# Fitting a minibinder to the loops of methionine aminopeptidase

Loops pose an awkward chemical problem for a binder. They mix greasy side chains with charges and exposed backbone, so covering the nonpolar patches risks stranding polar groups without a partner. The site here, on a methionine aminopeptidase from Chloroflexota, consists mostly of loops beside a short stretch of strand.

Target sequence: MVTRKSRREIEQMRRAGRLVAEVLALVESELKPGVSTAHLDRVAEAHIRKGGGTPSFKGYPGINPRRPFPASLCISIDDEIVNGIPGERAIREGQVISVDAGAIVGGWHGDAAQTFFVGEPPPAVRDLIETTRAAMMAGIAAALPGNHIDDISAAVEDVAKSRGYGVIRQFVGHGIGTQMHEEPQVPNYRTGRRGRKLEPGLCLAIEPMFTLGSYEAHVLDDDWTVATVDGSLAAHFEHSIALTDNGPEILTTV

Starting 65-residue minibinder: SDEVEEEILRLISAMMGRGWLLKHMDEGFFFESLLRRNGGDPKKALKRLKKIVKEYEEIAEEKKR

Modelled complex:
Amino acid sequence: MVTRKSRREIEQMRRAGRLVAEVLALVESELKPGVSTAHLDRVAEAHIRKGGGTPSFKGYPGINPRRPFPASLCISIDDEIVNGIPGERAIREGQVISVDAGAIVGGWHGDAAQTFFVGEPPPAVRDLIETTRAAMMAGIAAALPGNHIDDISAAVEDVAKSRGYGVIRQFVGHGIGTQMHEEPQVPNYRTGRRGRKLEPGLCLAIEPMFTLGSYEAHVLDDDWTVATVDGSLAAHFEHSIALTDNGPEILTTV
Amino acid sequence: SDEVEEEILRLISAMMGRGWLLKHMDEGFFFESLLRRNGGDPKKALKRLKKIVKEYEEIAEEKKR
């Protein structure tokens, strides 16, 4: 069930990854007070389609079969961890904005996310955002041939533990390829099992989600948005990577 | 309670195997979310889940045509 991608297939995934990276950069440039999350979504979708892709998330099945994901981006604000639906809400000064983008190019997926702050973050919020990004990078650094999935998970968890942040357990990193979510799962915490051995050709999304408080989460009434139960701010970072003979390569970059 | 909860988990696992649920979502979290939406009542949660499965079956049949 776990697939190893050829060099040719990884090259296709680089194209999808580059497009996703371009989308996140474009969203960052448009992210300012007064802009609606629906506007950011429209800009992103237009860029995906102009680049020869289609949005991975639009139409994706969820917990309610009659409410597939309706947008191209997930935009999650403040205590919303993931899967926020773009809409009429306007961006405001002082918000934590997590943006997740996915694109399909030639049948291959790219998937990435980044957390932004609107304005100058207070020190605690800056630390949450920077630590979450650092955890993603630590997980990527641990994605070496010969290691196992749990080595990635441990590297991510250890960064959070050094700060005392909540580590989201309810959603995990994953394989990626011709499906957005493939085996294996890549938890953001140690499981006590080594997991799949890491081999060249394996493609993974590593996506830590940290909170200022508890990891407890719940799905909102829109059937998609996942938020912290205690109202803590959350941050989310993600890259799609390919394992090569020389170690991990980030696919979701320009 | 135990028998109903076991059936819920069995159906969730079957849905994941059919590609009807997010593979990166924890099965326990889906179960907890289903319970919360149904007043913490496993019997109501199971009834809702059976409806979800039926709706996905209908969607799958529509795509075959």

Nothing here has been assayed: the structures and all effects on binding are model predictions.

The binder meets the target with a loop and its second and third helices. Each trial mutates the baseline, meaning the best design so far. Mutations come in pairs, so explanations are inferences, and all mutation labels refer to the binder.

## The binder's loop and helix 2

Trial 1 makes L22W/I59Y, and predicted binding is much weaker. In the baseline, the loop's Leu22 rests against the target's Tyr60, while Ile59 in helix 3 meets the target's Pro65. The variant has no reliable placement. Either larger ring might crowd its neighbors, but there are no new contacts to check that against.

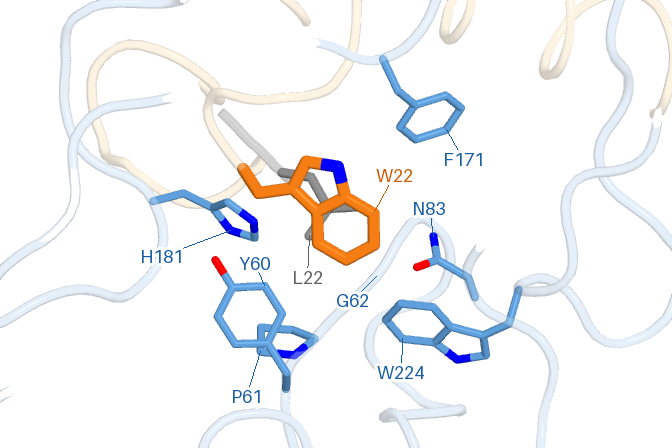
L22W near the target's Tyr60, Pro61 and His181, with the old side chain in gray, the new one in orange and target residues in blue. Only one of the repeated predictions is pictured each time, with dashes for its possible hydrogen bonds; the discussion ignores those that don't recur across predictions.

In trial 2, K23R/F29N underperforms badly in silico. The loop's Lys23 normally contacts the target's Gln179, His181 and Gln185. Phe29, in helix 2, nestles among the target's Gln170, Phe171, Ala217, His218, Val219 and Val226. Again the complex is too uncertain to read. Arginine keeps lysine's charge, so putting a small polar amide in that largely nonpolar pocket seems the likelier cause.

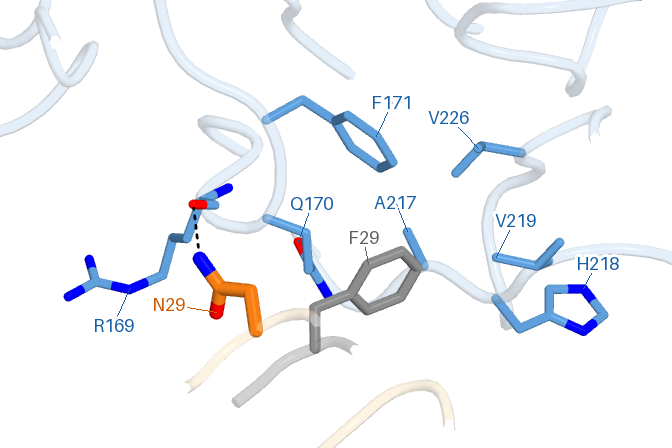
F29N among the target's Gln170, Phe171, Val219 and Val226.

With D26G/S33E in trial 3, predicted binding is essentially unchanged, and the baseline stays. Glycine gives up Asp26's packing against the target's Gln170 but keeps their backbone-to-backbone hydrogen bond, which needs no side chain. In helix 2, Glu33 lies against the target's Val219, which serine only grazed.

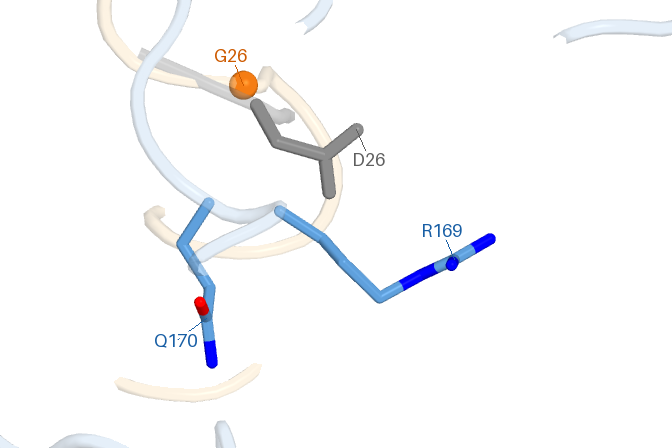
D26G beside the target's Arg169 and Gln170.

## The helices and the target's proline-rich loop

Trial 4, E55A/Y56T, gives far weaker predicted binding. In helix 3, Glu55 had leaned on the target's Pro65 and Arg66, while Tyr56 covered Pro61 and Pro65 and hydrogen-bonded to the Gly62 backbone. The model cannot place the variant with confidence. Aromatic faces stack well on proline rings, and these shorter side chains probably cannot reach as far.

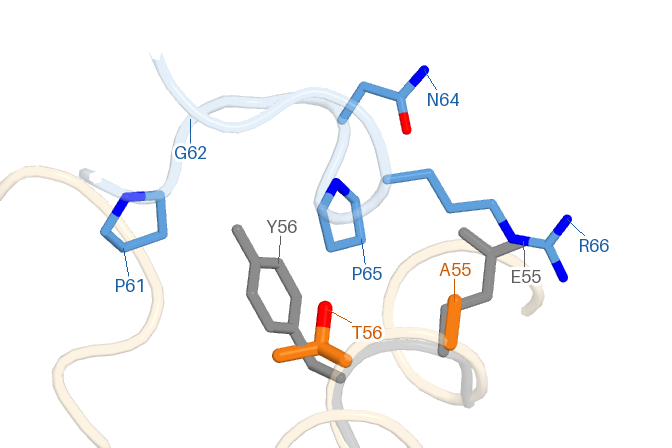
Y56T and E55A near the target's Pro61, Gly62, Pro65 and Arg66.

Trial 5 brings S33T/I52Y, which outperforms the baseline by a wide margin in silico. Thr33 settles against the target's Val219, and Tyr52 in helix 3 takes over isoleucine's contact with the target's Pro65. Threonine's methyl suits a valine neighbor, and tyrosine offers proline a broad face. Glu33 also reached Val219 without a net gain, so that contact alone may not be enough. Both mutations enter the baseline, and neither can take sole credit.

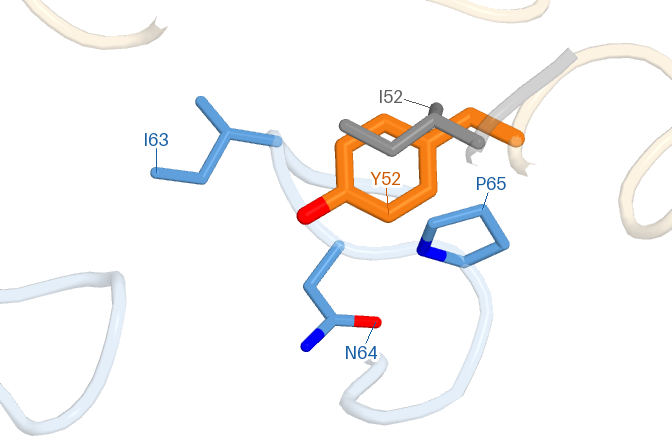
I52Y beside the target's Ile63, Asn64 and Pro65.

Predicted binding becomes much weaker with R37A/E58L in trial 6. From helix 2, Arg37 hydrogen-bonds to the backbone of the target's Val219 and Leu220 and forms a salt bridge with Asp223. Alanine loses all of this, although the binder's Tyr52 picks up the target's Asn64. Position 58 in helix 3 makes no lasting contact either way, which points toward the missing arginine.

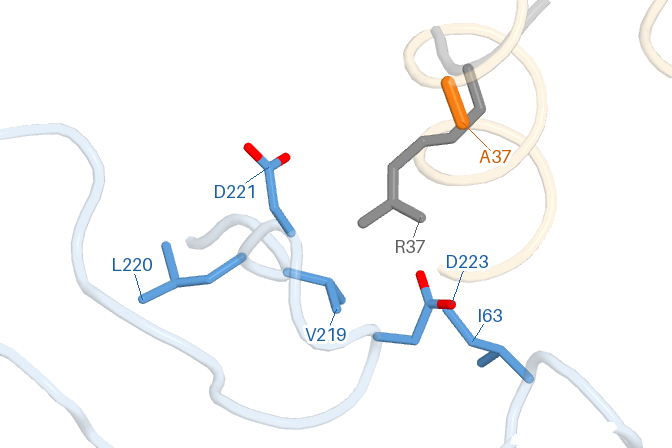
R37A opposite the target's Val219, Leu220 and Asp223.

Trial 7 tries E58A/I59V, and the pair underperforms in silico. Position 58 stays clear of the target, and valine loses Ile59's faint touch on the target's Pro65. So small a change hardly explains the result, though valine is also a poorer helix former.

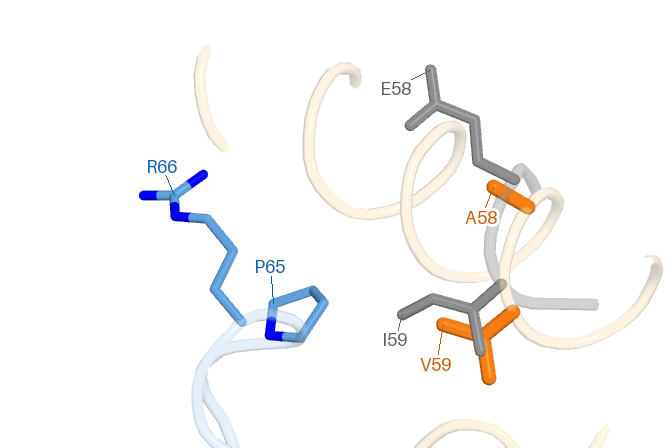
I59V and E58A near the target's Pro65 and Arg66.

F30V/R36Y, both in helix 2, leaves predicted binding about level in trial 8 and is not kept. Val30 only brushes the target's Ile63, which phenylalanine had covered, and Tyr36 loses arginine's marginal contact with the target's His218. The binder's Met25 also leaves Ile63, but its Leu21 and Tyr52 move in, perhaps compensating.

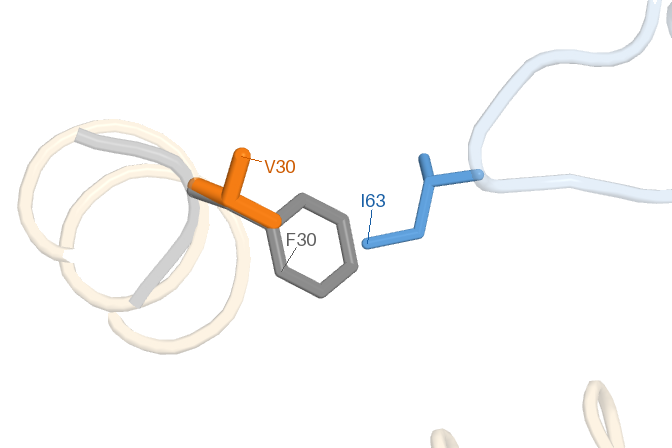
F30V next to the target's Ile63.

In trial 9, L21P/A60Y makes predicted binding stronger. The loop's Pro21 fits against the target's Gly62 and Ile63, where leucine merely skimmed Gly62. In helix 3, Ala60 had no steady partner, but the binder's new Tyr60 lies on the target's Pro61 and Pro65 and hydrogen-bonds to the Pro65 backbone.

The binder's Trp20 also reaches Pro65 and bonds to the Gly62 backbone, while Tyr56 loses its own bond there. Proline may steady the loop as tyrosine extends the aromatic cover. Both mutations join the baseline.

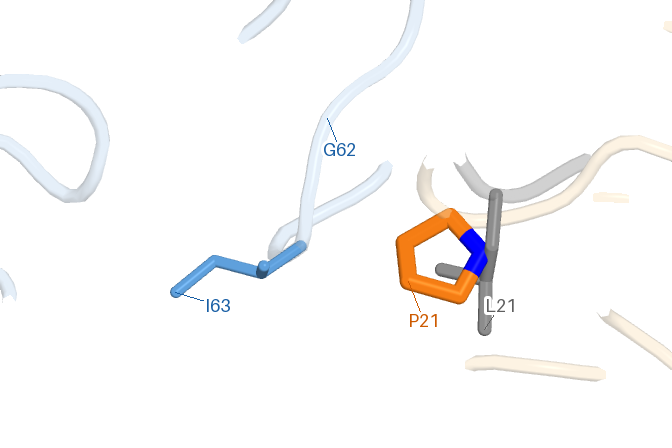
L21P against the target's Gly62 and Ile63.

## The binder's loop along Gln170 and Phe171

Trial 10, P21S/M25W, underperforms the new baseline in silico. Ser21 shifts from the target's Gly62 and Ile63 to its Tyr60 and Pro61, bonding to the Pro61 backbone. Trp25 keeps methionine's contacts with the target's Ile63 and Phe171, adding Val219 and a backbone bond to Gln185. However, the binder's Trp20 loses Gly62 and Pro65, and its Phe29 loses Val226. The new contacts appear to come at the expense of the existing fit.

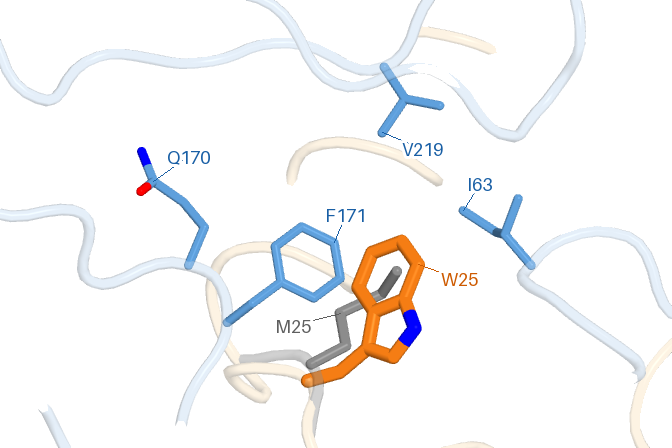
M25W among the target's Ile63, Phe171 and Val219.

Predicted binding is far weaker for D26L/E58K in trial 11. Asp26 had held the target's Gln170, while Glu58 had no stable target contact, and the variant's position is too uncertain to interpret. Both mutations remove negative charge near a site bearing Arg66 and Arg169, a possible but unproven cost.

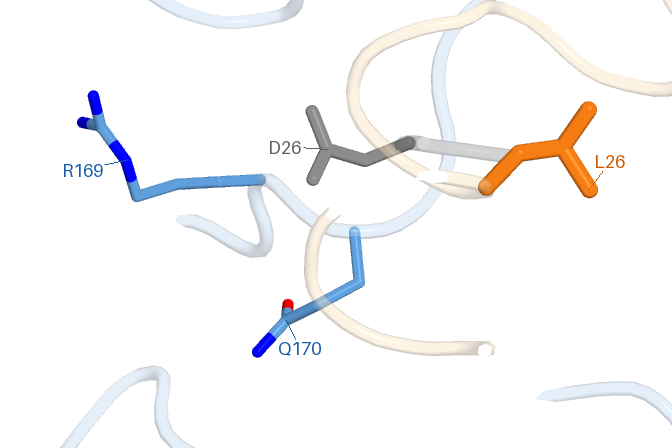
D26L near the target's Arg169 and Gln170, with the variant laid onto the earlier design's pose.

Trial 12 introduces M25P/R37K, and predicted binding weakens. Pro25 retains the target's Phe171 but not Ile63. Nearby, the binder's His24 loses its backbone bond to Val172 and its packing against His181, and Lys23 loses its backbone bond to Gln185, suggesting that proline distorts the loop. Lys37 keeps the salt bridge to the target's Asp223 but lacks arginine's bonds to the target backbone.

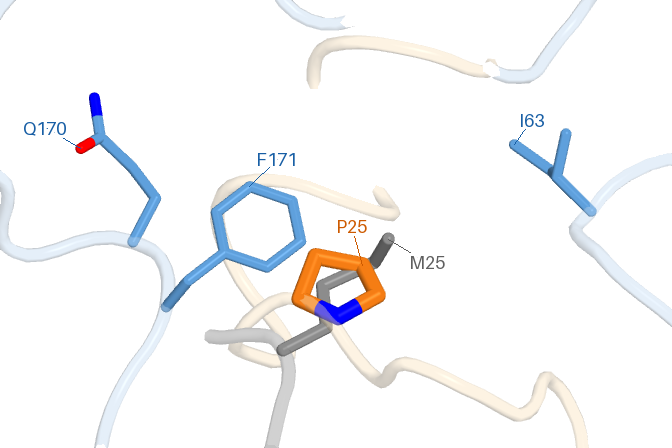
M25P beside the target's Ile63, Gln170 and Phe171.

G19V/D26L underperforms heavily in silico in trial 13. Leu26 preserves the contacts with the target's Gln170 and adds Val172, while loop position 19 stays off the target. Yet the binder's Trp20 lets go of Gly62 and Pro65, and Ile59 leaves Arg66. Valine may forbid a backbone shape that glycine allows. Leu26 is also suspect, having now appeared in two large losses.

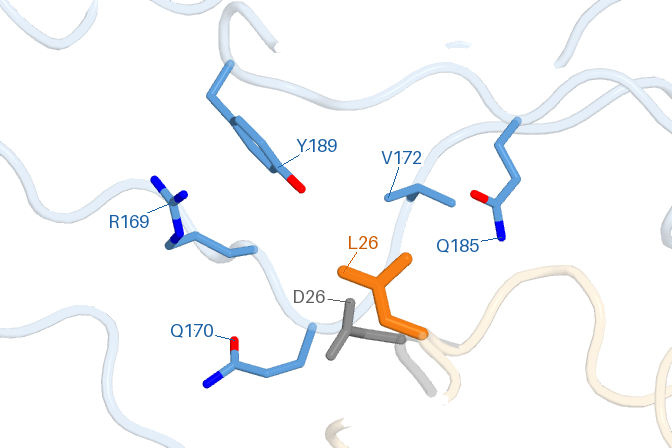
D26L near the target's Gln170, Val172 and Gln185.

## Helix 2 and the target's strand

For F29L/L34Y in trial 14, predicted binding is much weaker. Leu29 keeps the target's Gln170, Phe171 and Val219 but no longer reaches Ala217, His218 or Val226. Tyr34 bonds to the target's Ile63 backbone, where leucine had no regular contact. The binder's Trp20 loses Pro65, and its His24 loses the Val172 backbone bond. Taken with the earlier asparagine, this suggests that the pocket needs size and shape as well as greasiness.

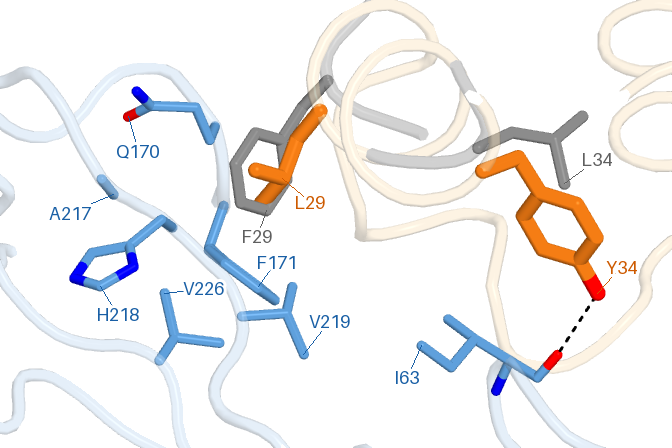
F29L and L34Y with the target's Ile63, Phe171, Val219 and Val226.

Trial 15, W20S/R37Y, strongly underperforms in silico. Ser20 gives up tryptophan's hold on the target's Gly62 and Pro65. Tyr37 touches the target's Ile63 and hydrogen-bonds to Asp223, but supplies neither the salt bridge nor the bonds to the Val219 and Leu220 backbone. The binder's Pro21 gains backbone bonds while Phe29 and Ile59 lose contacts. Either mutation could account for the drop.

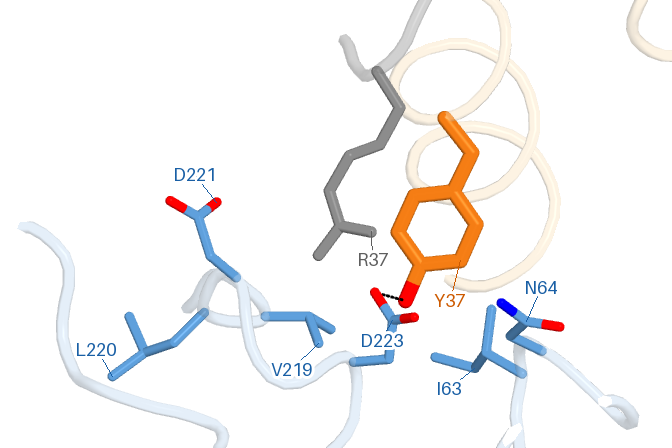
R37Y near the target's Ile63, Val219, Leu220 and Asp223.

## The interface as a whole

The best design comes from trial 9 and carries L21P/S33T/I52Y/A60Y. Its predicted binding is much stronger than the starting design's, and its interface is modelled with confidence.

Final sequence: SDEVEEEILRLISAMMGRGWPLKHMDEGFFFETLLRRNGGDPKKALKRLKKYVKEYEEIYEEKKR

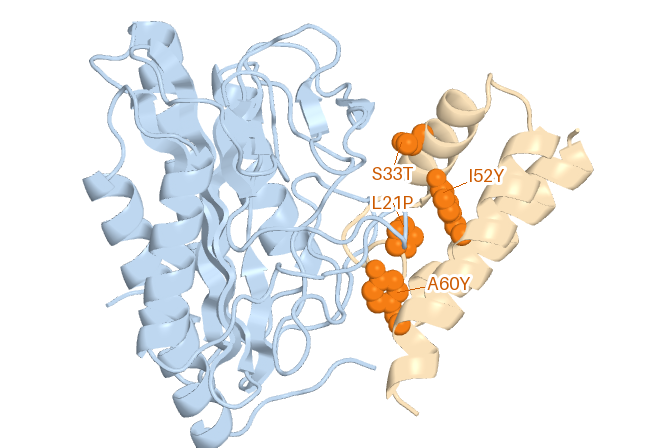
The final complex, with the target in pale blue, the binder in pale orange and side chains that differ from the start as orange spheres.

The predictions favor aromatic cover over the target's Pro61 and Pro65, supplied by the binder's Trp20, Tyr52, Tyr56 and Tyr60. They favor phenylalanine at binder position 29, filling the pocket by the target's Phe171 and Val226, with threonine at 33 against Val219. At 37 they favor arginine, which serves both the target's Asp223 and the nearby backbone.

The binder's loop does best with Gly19, Pro21 and Met25, in a shape that lets His24 and Asp26 pair with the backbone of the target's Val172 and Gln170. Binder positions 30 and 36 look more forgiving.

With the caution that no mutation was tried alone, the predictions argue against shrinking the aromatics at 20, 29 and 56, replacing Arg37, placing leucine at 26, or adding bulk that unsettles the loop.